The target was a DUF3850 domain-containing protein from Streptococcus.

Target sequence, whose residues carry no prefix below: MKKHDLKCHPQYFEAIKNGLKTFECRYNDRGFQVGDQLILREYDSQLGYSGRVLTKTVTYILSDFIGLTDNFVILSLDENSRK

Starting antibody Fv, with its heavy (H:) and light (L:) chains each numbered sequentially: VH: EVQLQESGPSLVKPSQTLSLTCSVTGDSNHEAATSWIRKFPGNKLEYMGYIRYDDYTGYHPSLKSRISITRDTSKNQYYLQLNSVTTEDTATYYCASGLLGVWGAGTTVTVSS VL: DIVLTQSPATLSVTPGDSVSLSCRASQSVSTKLHWYQQKSHESPRLLIKYVFFLQSGIPSRFSGSGSGTDFTLSINSVETEDFGMYFCQQTYKKPFTFGGGTKLEIK

Nothing was tested at the bench, so all structures and effects on binding described here are a model's predictions.

## Step 1: H:Y50Q + H:R52I + L:F96Y

This triple mutation ranked far lower than the starting design, which remained the incumbent. All three original side chains had lain against L47 in a target loop. In CDR-H2, H:Y50 had also hydrogen-bonded to the Q46 backbone and H:R52 to Y43, while L:F96 in CDR-L3 had touched Q46. The variant could not be placed reliably on the target, and the loss could not be pinned on any one mutation.

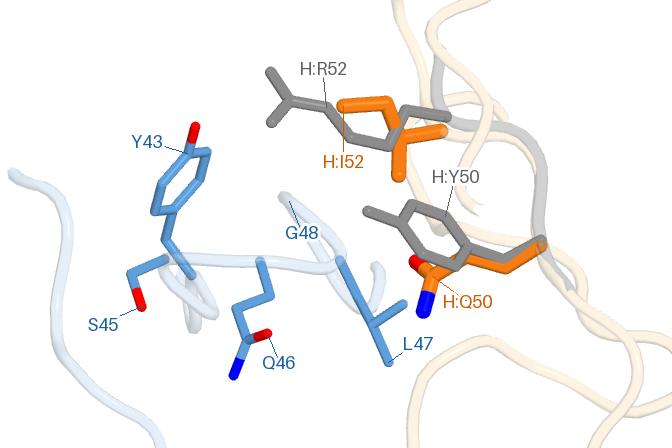
H:R52I and H:Y50Q near target Y43 and S45 to G48, with the variant laid onto the earlier pose, old side chains gray, new ones orange and target residues blue. Here and below, any dashes link polar atoms that lie close in one sampled model; the description keeps to bonds found in a majority of the models.

## Step 2: H:H30T + H:E31R + L:K94L

Together, these mutations were predicted to be helpful, and the variant became the incumbent. In CDR-H1, position 30 had no lasting target contact with either side chain, and H:R31 rested on Y49 as the glutamate had. In CDR-L3, leucine only grazed Q46, which the lysine had packed against. Nearby, H:R52 gained contact with G48 and L:Y92 formed a backbone hydrogen bond to Q46. The loop may have been seated better, but no single mutation could be credited.

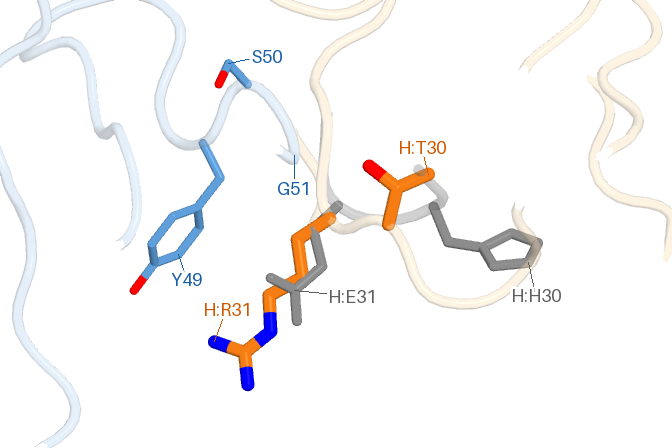
H:E31R and H:H30T with target Y49, S50 and G51.

## Step 3: L:F53M

L:F53M ranked lower than the incumbent and was dropped. The phenylalanine, in CDR-L2, had covered E14 and A15 on a target helix. Methionine is also hydrophobic, though flexible and without a flat ring. The model found no convincing arrangement for this complex, so there were no new contacts to explain the decline.

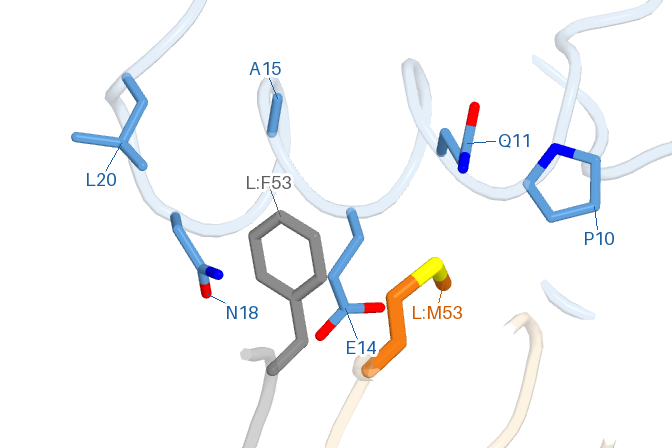
L:F53M with target P10, Q11, E14, A15, N18 and L20.

## Step 4: H:L100R

The CDR-H3 mutation H:L100R was predicted to be harmful, and the incumbent stood. The leucine had made no consistent contact with the target. Arginine reached S50, while its neighbor H:L99 lost touch with P10. A long, charged side chain may have unsettled CDR-H3, although this small exchange of contacts did not establish a cause.

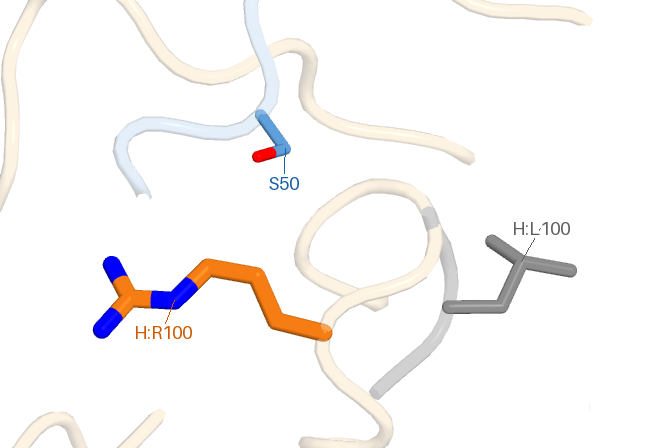
H:L100R with target S50, the old binder laid onto the new pose.

## Step 5: L:F53P

With L:F53P, the design ranked lower and was set aside. Proline kept the contact with E14 but not with A15. L:Y50 gained a hydrogen bond to D44, but two polar links to the helix disappeared: the hydrogen bond from L:T31 to Q11 and the salt bridge from L:K49 to E14. Proline's short ring and constrained backbone may have shifted the light chain against the helix.

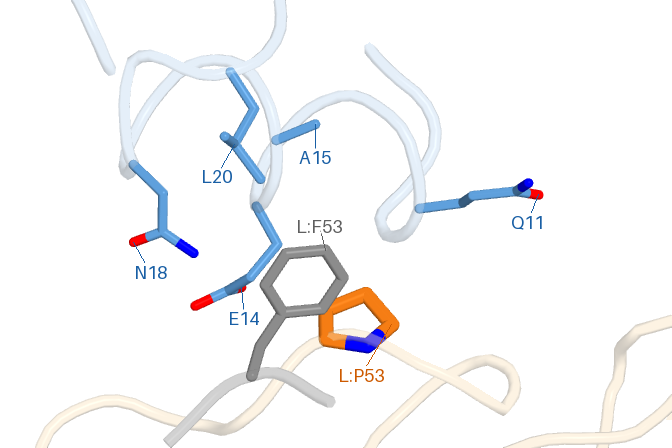
L:F53P with target Q11, E14, A15, N18 and L20.

## Step 6: L:L94F

L:L94F was predicted to be harmless but brought no gain, so leucine stayed. The larger ring merely brushed Q46, just as leucine had. The backbone hydrogen bonds from L:T91 and L:Y92 to Q46 were lost, as was the contact between H:R52 and G48. The unchanged ranking suggested that these contacts were individually of little weight.

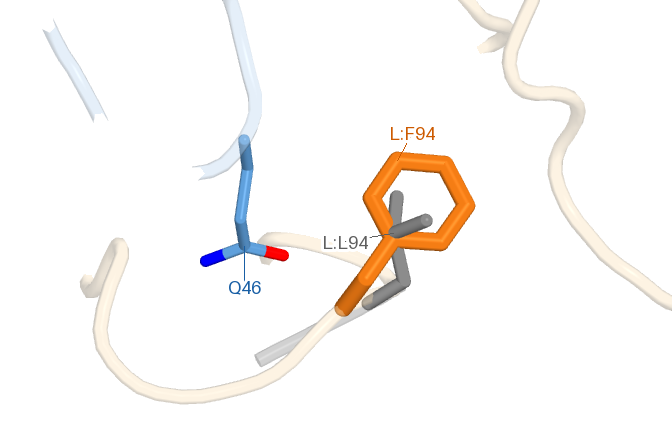
L:L94F with target Q46.

## Step 7: L:F53I

The ranking hardly moved with L:F53I, and the incumbent was kept. Isoleucine lay against P10 and E14 in place of E14 and A15. L:K32 gained a salt bridge with D44 and a hydrogen bond to S45, and L:Y50 bonded to D44. Meanwhile, H:Y50 lost its packing on Q46, and H:L99 drew away from P10 and E42. Gains and losses may have canceled, and an aromatic ring was apparently not essential here.

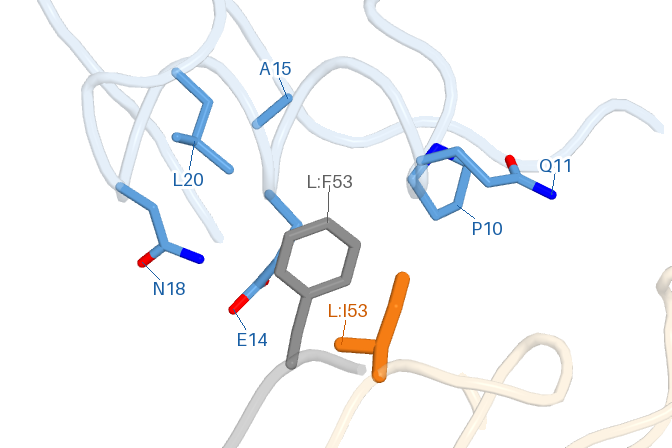
L:F53I with target P10, Q11, E14, A15, N18 and L20.

## Step 8: H:R31F + H:A32L + H:R52V

This combination was predicted to be very harmful and was discarded. H:R31 had leaned on Y49, and the small H:A32 had skimmed Y49, S50 and G51. H:R52 had bonded to Y43 while lying along L47 and G48. No trustworthy pose emerged for the variant. Valine cannot supply that hydrogen bond and leucine might have crowded the loop, but the effects could not be separated.

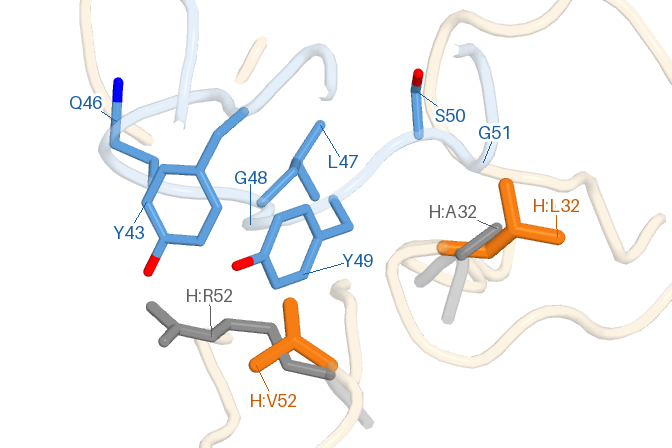
H:R52V and H:A32L with target Y43 and Q46 to G51, the variant laid onto the earlier pose.

## Step 9: H:R52N

On its own, H:R52N ranked far below the incumbent, which was retained. Arginine had stretched along L47 and G48 and hydrogen-bonded to Y43, and without it the model could not dock the antibody with confidence. Asparagine can donate hydrogen bonds too, but it is much shorter and uncharged. Polarity alone therefore seemed insufficient, and arginine's reach or charge probably mattered.

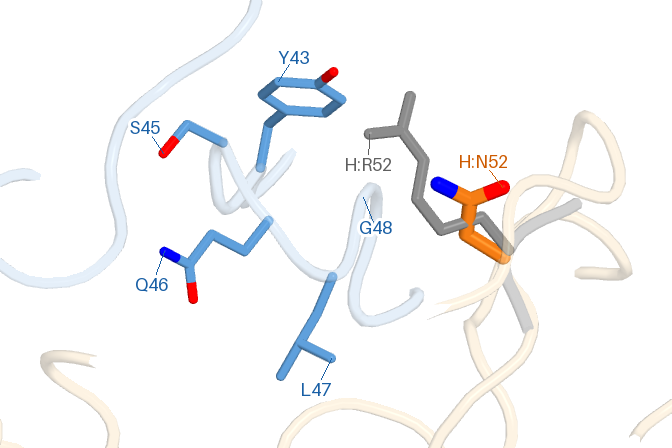
H:R52N with target Y43 and S45 to G48.

## Step 10: L:F53R

L:F53R was predicted to be harmful and was not adopted. Arginine left E14 and A15 and only glanced off Q11, forming no salt bridge with the nearby glutamate. As with proline, L:Y50 bonded to D44 while the links from L:T31 to Q11 and L:K49 to E14 broke. H:Y50 also lost its packing on Q46. This patch of helix seemed to suit nonpolar cover better than another positive charge.

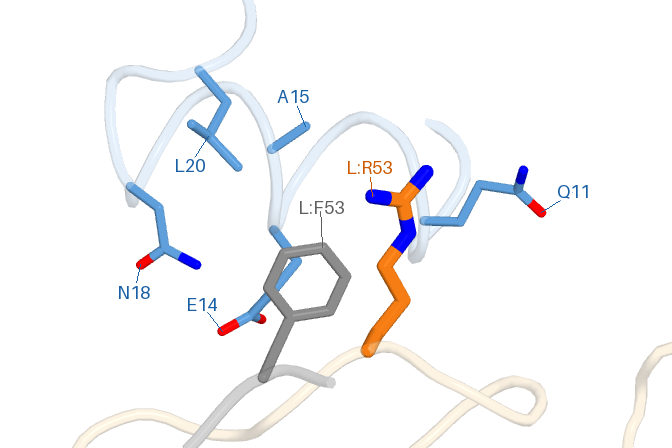
L:F53R with target Q11, E14, A15, N18 and L20.

## Step 11: L:T31N

In CDR-L1, L:T31N ranked about level with the incumbent, so threonine remained. Asparagine preserved the hydrogen bond to Q11. Both side chains are small and can donate or accept a hydrogen bond, which probably made them interchangeable opposite a glutamine.

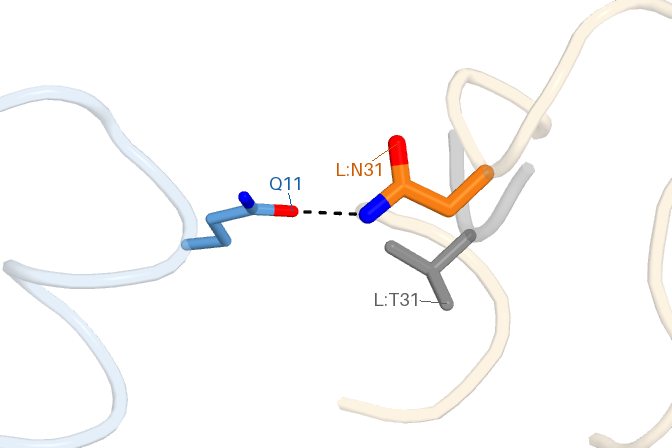
L:T31N with target Q11.

## Step 12: H:Y50F

The prediction for H:Y50F was harmless, with no advantage to carry forward. Removing the hydroxyl cost the hydrogen bond to the Q46 backbone, and the packing on Q46 went too. The ring still lay on L47, suggesting that this hydrophobic contact was the more useful part of the tyrosine's role.

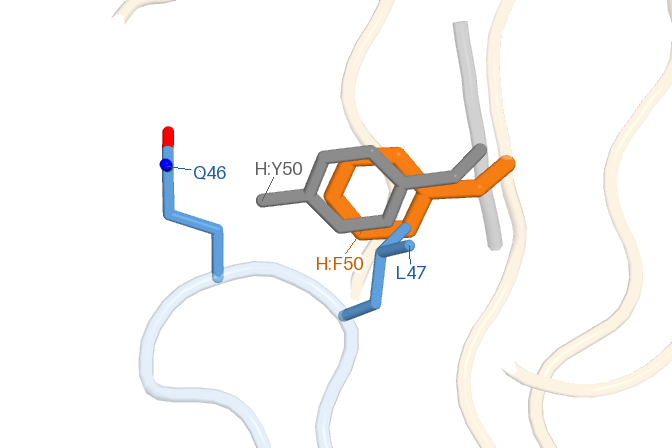
H:Y50F with target Q46 and L47.

## Step 13: H:A33T

H:A33T ranked higher and became the new incumbent. The alanine, in CDR-H1, had touched L47 and made a backbone-to-backbone hydrogen bond with Y49. Threonine kept both and added side-chain hydrogen bonds to the backbone of L47 and Y49. H:R52 also gained bonds to the backbone of S45 and Q46, and packed on Q46 in place of H:Y50. A small hydroxyl-bearing residue seemed well suited to satisfying the loop's exposed peptide groups.

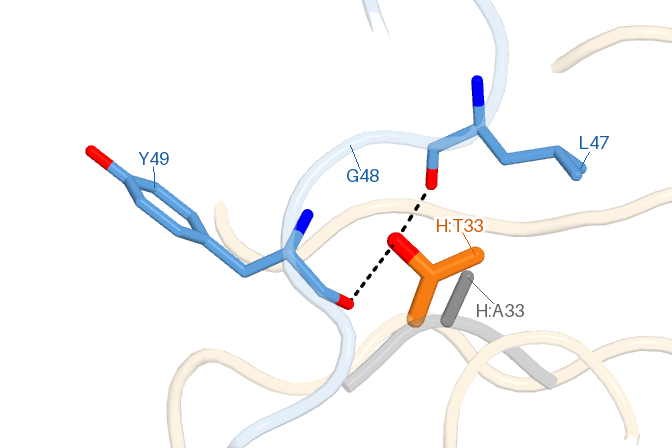
H:A33T with target L47, G48 and Y49.

## Step 14: H:R52N

Applied to the updated incumbent, H:R52N was again predicted to be severely harmful and was rejected. The arginine had by now been bonding to Y43 and the backbone of S45 and Q46, while lying along Q46, L47 and G48. Its replacement again left the binding pose unresolved. The extra bonds from H:T33 apparently could not compensate.

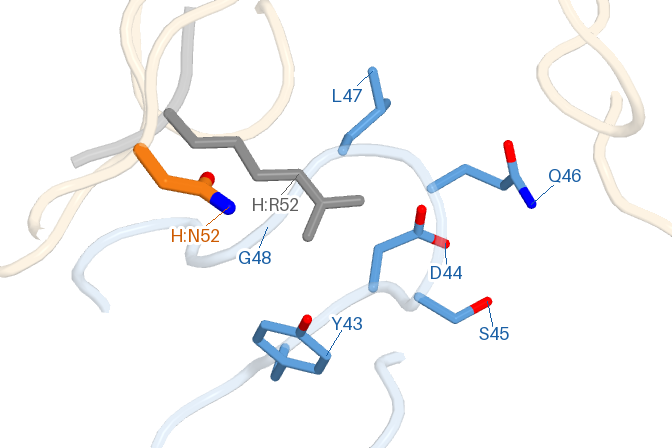
H:R52N with target Y43 through G48.

## Step 15: L:F53M

This time L:F53M ranked about the same as the incumbent, which was unchanged. Phenylalanine had been resting on Q11 and E14, and methionine covered both plus P10. L:K32 gained a hydrogen bond to S45, while contacts lapsed between H:N29 and G51, H:R52 and Q46, and L:Y50 and Q11. The contrast with step 3 suggested a dependence on background, perhaps because H:T33 now steadied the complex.

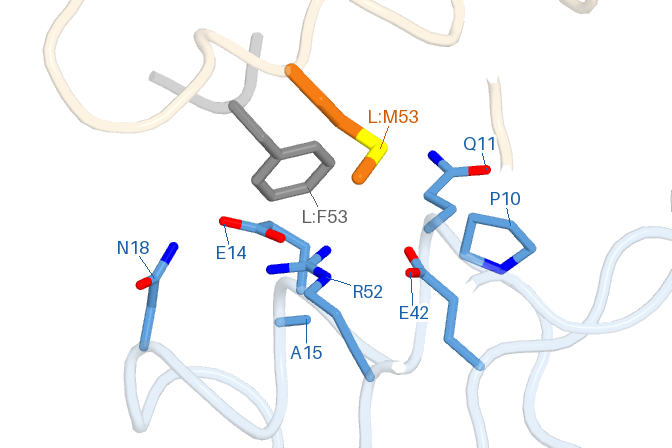
L:F53M with target P10, Q11, E14, A15, N18, E42 and R52.

## Step 16: H:L99F

H:L99F was predicted to be helpful, and this variant took over as incumbent. In CDR-H3, leucine had touched P10, D44, L47 and S50. Phenylalanine gave up P10 but spread across E42, D44 and the whole stretch from L47 to S50. H:G98 gained a backbone hydrogen bond with S50, and L:Q55 bonded to E14. The broad ring probably filled the space between strand and loop better. That appeared to outweigh the lost packing of H:T33 on L47 and H:R52 on Q46, and the lost bond from L:Y50 to D44.

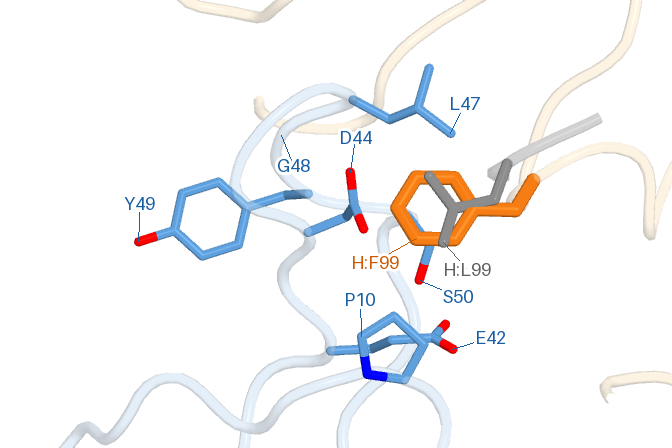
H:L99F with target P10, E42, D44 and L47 to S50.

## Step 17: H:F99L + H:L100R + L:F53M

These three mutations ranked far lower together, and none was kept. Leucine at H:99 no longer reached E42, G48 or Y49, and H:R100 found no stable partner. Methionine moved the contacts of L:53 from E14 and A15 to P10, Q11 and E14. Hydrogen bonds were lost from the H:T33 side chain to Y49, H:G98 to S50 and L:T31 to Q11, while the light chain gained contacts with D44 and L47. Earlier single mutations made the two CDR-H3 changes the likelier causes, though their shares were unknown.

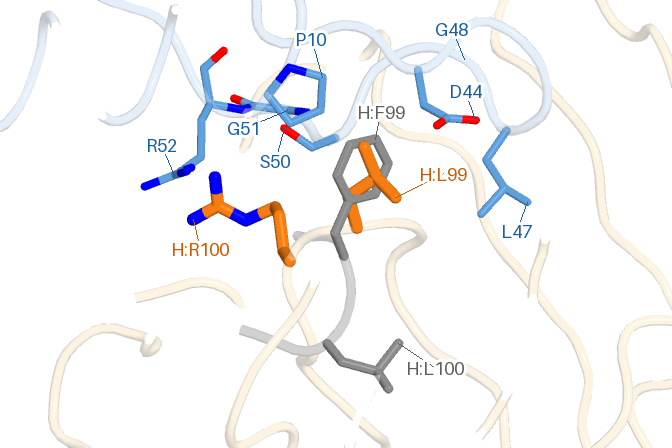
H:F99L and H:L100R with target P10, D44, L47, G48, S50, G51 and R52.

## Step 18: H:Y53D

H:Y53D was predicted to be harmless, and the incumbent held its place. The CDR-H2 tyrosine had packed against Y49, which the short, charged aspartate scarcely reached. That aromatic contact seemed dispensable, perhaps because H:R31, H:T33 and H:F99 already engaged Y49 in the incumbent.

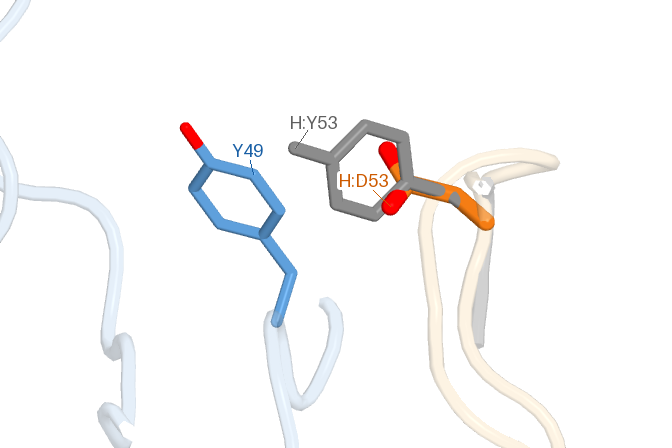
H:Y53D with target Y49.

## The resulting design

The best design came from step 16 and carried H:H30T + H:E31R + H:A33T + H:L99F + L:K94L. It ranked far higher than the start, although its predicted interface was only moderately confident.

Final sequence: VH: EVQLQESGPSLVKPSQTLSLTCSVTGDSNTRATTSWIRKFPGNKLEYMGYIRYDDYTGYHPSLKSRISITRDTSKNQYYLQLNSVTTEDTATYYCASGFLGVWGAGTTVTVSS VL: DIVLTQSPATLSVTPGDSVSLSCRASQSVSTKLHWYQQKSHESPRLLIKYVFFLQSGIPSRFSGSGSGTDFTLSINSVETEDFGMYFCQQTYKLPFTFGGGTKLEIK

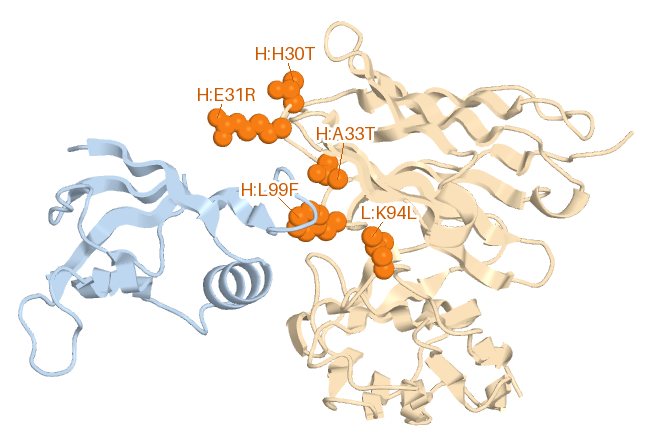
The whole final complex, with the target pale blue, the binder pale orange and side chains that differ from the start shown as orange spheres.

## What the predictions favored

The predictions favored a close hold on the target loop from S45 to S50 and the strand just before it. Three heavy-chain positions stood out: a long, hydrogen-bonding arginine at H:52 to reach Y43 and the loop backbone, a small hydroxyl-bearing threonine at H:33 for the backbone of L47 and Y49, and a broad phenylalanine at H:99 to span strand and loop. At H:50, either tyrosine or phenylalanine served against L47.

On the helix, the model preferred a sizable nonpolar residue at L:53 over E14, with isoleucine tolerated and methionine dependent on background. Threonine or asparagine at L:31 could bond to Q11. H:53 and L:94 accepted the single substitutions tried, without benefit.

The clearest change to avoid was replacing H:R52, since every variant lacking it ranked far lower. The predictions also disfavored arginine at H:100, proline or arginine at L:53, and a return to the smaller leucine at H:99.